# Editing an antibody Fv against Endonuclease III

Target, Endonuclease III from Bacillales: MDKYRLIELLNNCTELFHKTNSLYQETVNNPKNPSPIVSVYLSEIYTLSEKAKLFLAMNEELAHYEITSLFNFWNDVYFELKEVIGQRDRNTSWLYSKFENYKRQHEIVERMLKDQIQQLN

Starting Fv, numbered sequentially along each chain: VH: EVQLVQSGAEVKKPGSSVKVSCKASGGSFRRSAISWVRQAPGQGLEWMGVILPIFGITNYAQKFQGRVTITADESTSTAYMELSSLRSEDTAVYYCARGANLSSGLLYWGQGTLVTVSS VL: NFMLTQPHSVSESPGKTVTISCTRSSGNINLGPVQWYQQRPGSAPTTVIYESKKRLSGVPDRFSGSIDSSSNSASLTISGLKTEDEADYYCQSQDLLTGQFVFGGGTKLTVL

Nothing was measured at the bench; every structure and every effect on binding was a model's prediction.

## Heavy S103Y

Heavy Ser103 in CDR-H3, which hydrogen-bonded to target Asn75, was replaced with tyrosine. Predicted binding was essentially unaffected. Tyr103 lay against Asn75 and made a backbone hydrogen bond to target Asn72, probably an even trade, and the starting design was retained.

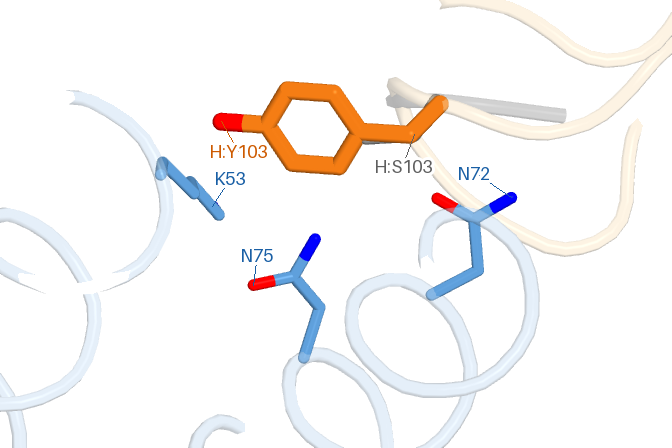
Heavy S103Y, with the old side chain in gray, the new one in orange, and target Lys53, Asn72 and Asn75 in blue. Only one of the repeated predictions is pictured each time, with dashes for its possible hydrogen bonds; the discussion ignores those that don't recur across predictions.

## Heavy S28G

Heavy Ser28 in CDR-H1 rested on target Trp94, and this edit removed its side chain. The variant behaved in the model much like the starting design, which stayed in place. Gly28 had no lasting contact with the target, suggesting that the serine had contributed little.

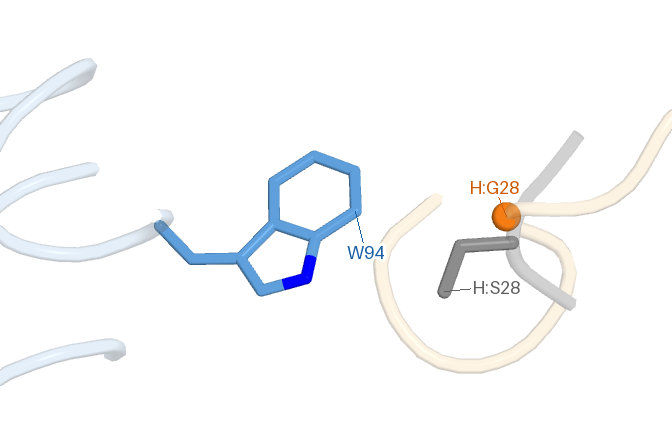
Heavy S28G beside target Trp94.

## Light G32A

Alanine added a methyl group to light Gly32, a CDR-L1 residue that only grazed target Thr68. According to the model, this likely diminished binding, so glycine stayed. The variant could not be placed reliably on the target, leaving no contacts to interpret. The loop may have lacked room for the methyl, or needed a backbone conformation that favors glycine.

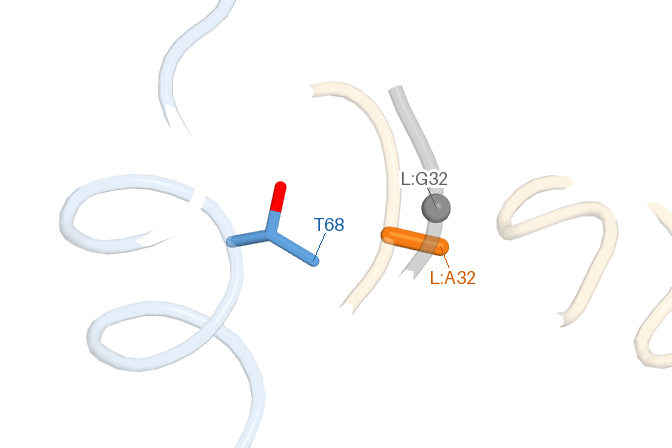
Light G32A with target Thr68.

## Light L96F

Light Leu96 in CDR-L3, whose contact was with target Lys53, became phenylalanine. Predicted engagement of the target strengthened. Phe96 kept Lys53 and also reached target Leu56, Ala57, Thr68 and Phe71. The larger, flat ring apparently filled a mostly nonpolar patch of helical surface that leucine could not span. The edit was carried forward.

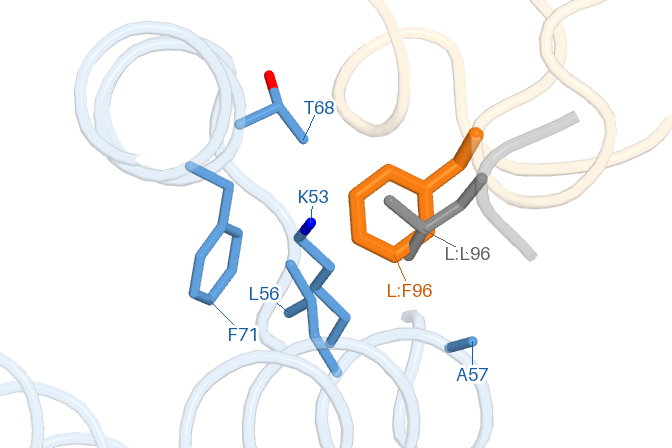
Light L96F among target Lys53, Leu56, Ala57, Thr68 and Phe71.

## Light S52V

Valine replaced light Ser52 in CDR-L2, which at this point just brushed target Tyr65. The computed result was a large improvement on the best design so far, and the edit was kept.

Val52 settled against Tyr65, plausibly because its methyl groups suited an aromatic face better than a hydroxyl did. Target Thr68 also gained a backbone hydrogen bond with light Leu31 and a contact with light Pro33, while heavy Phe55 left target Arg88 and light Lys53 stopped packing against Tyr65. Some of the benefit may therefore have come from adjustments beyond the valine itself.

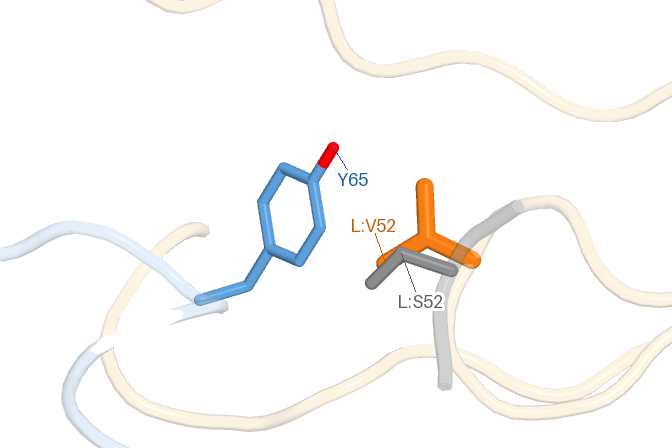
Light S52V next to target Tyr65.

## Heavy S103Y with light S52V/L96F in place

Tyrosine was tried again at heavy Ser103, which now touched and hydrogen-bonded to target Asn72. Modelled binding was little affected, and serine stayed. Tyr103 lay across target Asn72 and Asn75 without that hydrogen bond. Elsewhere, heavy Phe55 regained target Arg88 and light Leu97 met target Leu54. The extra packing may only have offset the lost polar interaction.

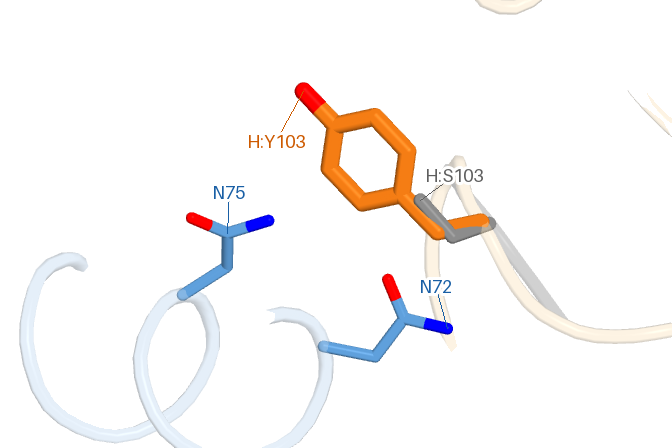
Heavy S103Y with target Asn72 and Asn75.

## Light G27N

Light Gly27 in CDR-L1, in marginal contact with target Glu60, became asparagine. The variant was predicted to bind about as well as the best design so far and was not adopted. Asn27 leaned on Glu60 and hydrogen-bonded to it, but such a bond may barely repay the cost of taking water away from both partners.

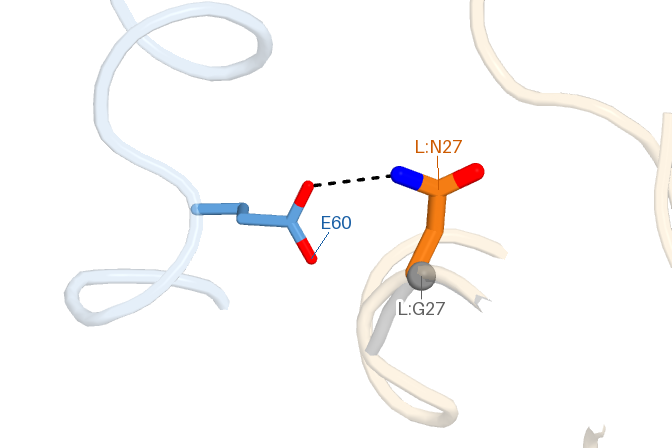
Light G27N beside target Glu60.

## Light N30R

Arginine replaced light Asn30 in CDR-L1, which sat against target Ala63 and His64 and shared a backbone-to-backbone hydrogen bond with Tyr65. The model indicated that binding likely fell sharply, and asparagine was retained.

Arg30 preserved those contacts and added a hydrogen bond to His64, so the local picture did not explain the drop. Across the interface, heavy Leu52 lost its packing against target Phe79, as did heavy Asn101 against target Asp76. Accommodating the long, charged side chain may have disturbed the heavy chain's fit.

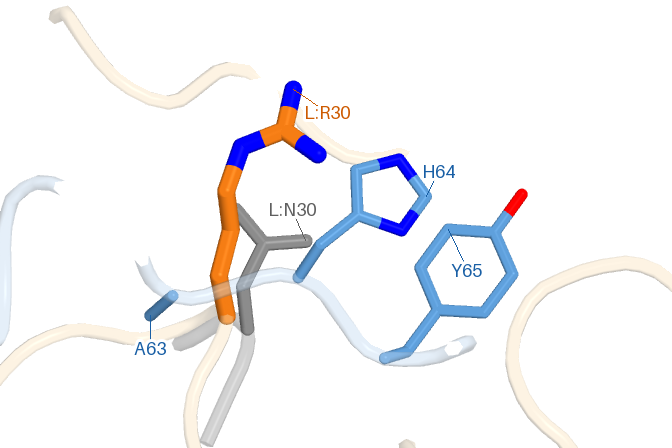
Light N30R with target Ala63, His64 and Tyr65.

## Heavy I54M

Heavy Ile54 in CDR-H2, which contacted target Glu83 and made a backbone hydrogen bond to Arg88, became methionine. Engagement of the target grew stronger in the prediction, and the edit was carried forward. Met54 gave up the hydrogen bond but reached target Phe79 as well as Glu83. Its longer, unbranched chain probably helped by bringing a polarizable, nonpolar surface to the aromatic ring.

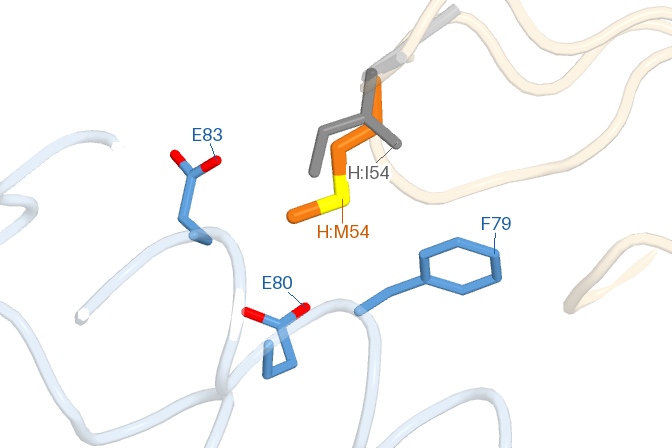
Heavy I54M near target Phe79, Glu80 and Glu83.

## Light V52I

Light Val52, seated on target Tyr65, was extended by one carbon to isoleucine. The calculation gave no real change from the best design so far, so valine stayed. Ile52 still met Tyr65, while light Asn30 gained a backbone hydrogen bond to target Thr68 and light Leu97 touched target Leu54. Valine apparently already supplied the nonpolar surface that the tyrosine could use.

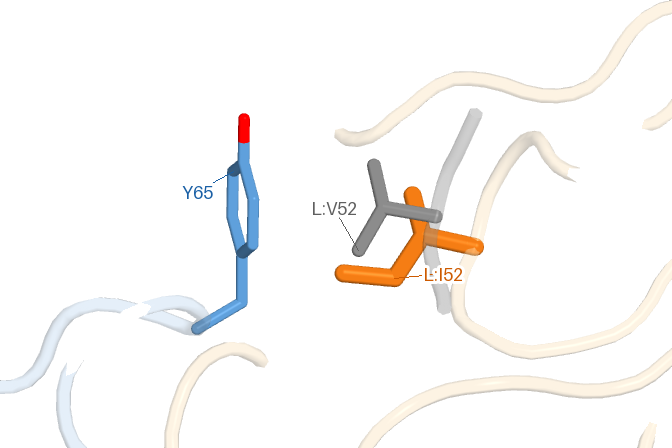
Light V52I beside target Tyr65.

## Light F96S

This trial put serine at light Phe96, whose ring contacted target Lys53, Leu56, Ala57, Thr68 and Phe71. Predicted binding was greatly diminished, and phenylalanine was kept.

Ser96 held no stable contact, and the Fv shifted on the target. Heavy Leu52 and Ile57 came away from target Phe79, and heavy Phe55 from target Lys82. Together with the leucine comparison, this suggested that nonpolar bulk at light position 96 anchored the orientation of both chains.

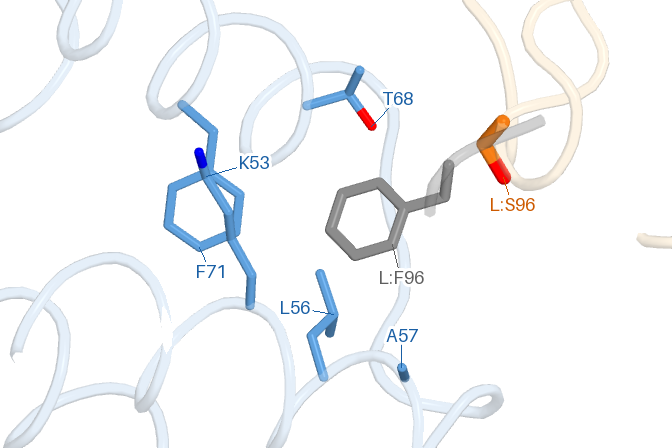
Light F96S among target Lys53, Leu56, Ala57, Thr68 and Phe71.

## Heavy F55M

Heavy Phe55 in CDR-H2, lying against target Phe79 and Lys82, was changed to methionine. In the model, the variant behaved about the same as the best design so far, and it was not adopted. Met55 kept both partners, so this site seemed to accept a sizeable nonpolar side chain with or without a ring.

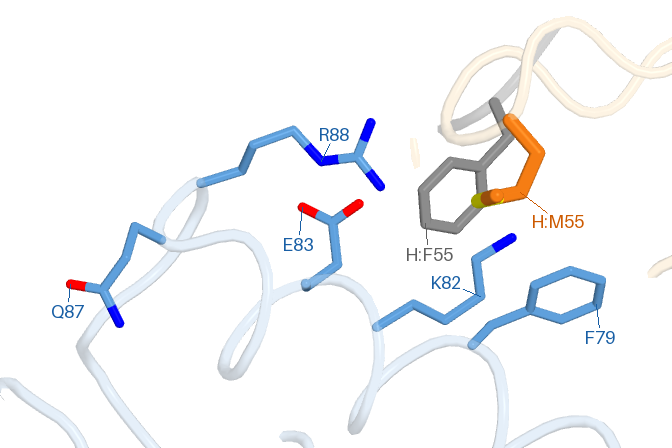
Heavy F55M with target Phe79, Lys82, Glu83, Gln87 and Arg88.

## Light L31T

Threonine replaced light Leu31 in CDR-L1, which nestled against target Leu56, Glu60 and Ala63 and made a backbone hydrogen bond to Thr68. By the model's account, the edit likely weakened binding, and leucine stayed.

Thr31 retained only Ala63, and the Fv moved. Heavy Arg31, Leu52 and Phe55 lost their packing against target Glu80, Phe79 and Lys82, respectively. New contacts with target Tyr65, Ser69 and Asn75 evidently did not compensate. The shorter, more polar threonine probably could not cover Leu56, part of the patch that light Phe96 also occupied.

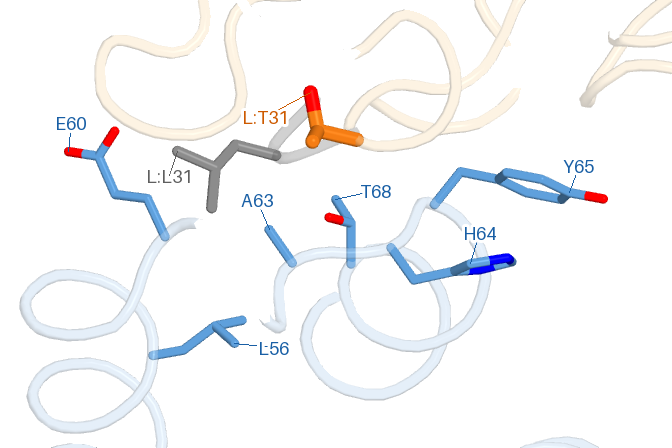
Light L31T with target Leu56, Glu60, Ala63, His64, Tyr65 and Thr68.

## Heavy S28D

Aspartate introduced a negative charge at heavy Ser28, next to target Trp94. Predicted engagement persisted largely unchanged, and serine was retained. Asp28 still rested on Trp94. As with glycine, side-chain identity seemed to matter little here.

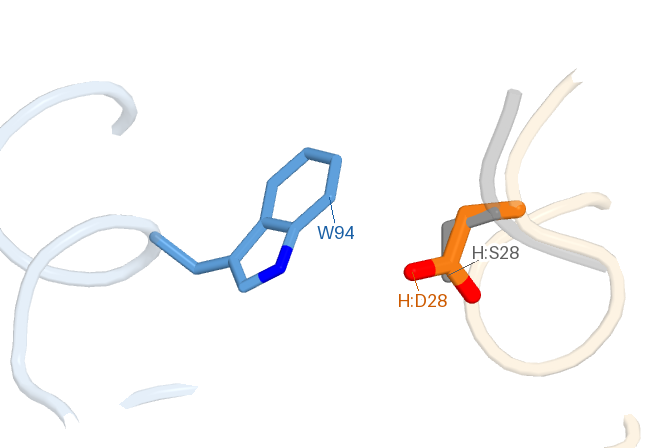
Heavy S28D next to target Trp94.

## Heavy I54M with light S52V/L96F

The best design overall combined heavy I54M with light S52V/L96F. It was predicted to bind far better than the start, and its interface was modelled with confidence.

Final Fv: VH: EVQLVQSGAEVKKPGSSVKVSCKASGGSFRRSAISWVRQAPGQGLEWMGVILPMFGITNYAQKFQGRVTITADESTSTAYMELSSLRSEDTAVYYCARGANLSSGLLYWGQGTLVTVSS VL: NFMLTQPHSVSESPGKTVTISCTRSSGNINLGPVQWYQQRPGSAPTTVIYEVKKRLSGVPDRFSGSIDSSSNSASLTISGLKTEDEADYYCQSQDFLTGQFVFGGGTKLTVL

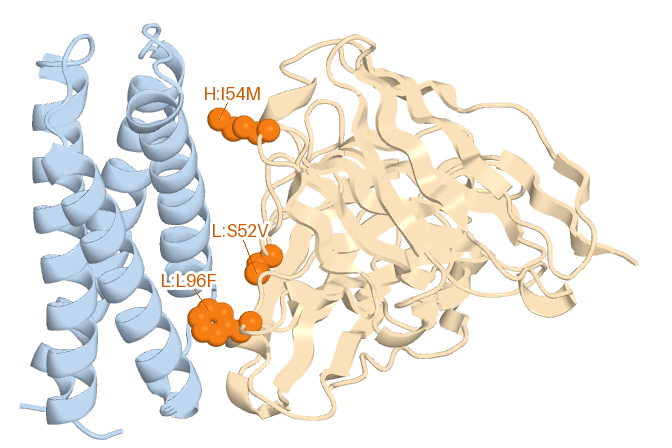
The whole final complex, with the target in pale blue, the Fv in pale orange, and the side chains changed by heavy I54M and light S52V/L96F as orange spheres.

## What the target wanted from a binder

The predictions favored well-fitted nonpolar side chains in three places. At light 96, phenylalanine did best on the patch formed by target Lys53, Leu56, Ala57, Thr68 and Phe71, with light Leu31 alongside. At light 52, either valine or isoleucine suited target Tyr65. Around target Phe79, the preference was for methionine's reach at heavy 54, with phenylalanine or methionine at heavy 55.

Polar contacts accompanied these sites, including salt bridges from heavy Arg30 to target Glu83 and from heavy Arg31 to target Glu80 and Asp89, and a hydrogen bond from heavy Asn101 to target Asp76. No trial tested their importance. Edits at heavy 28, heavy 103 and light 27 made little predicted difference, even when they added contacts.

The predictions argued against small polar residues at light 31 and 96, arginine in place of light Asn30, and even a methyl group on light Gly32. They favored filling the nonpolar patches while keeping both chains seated on the target.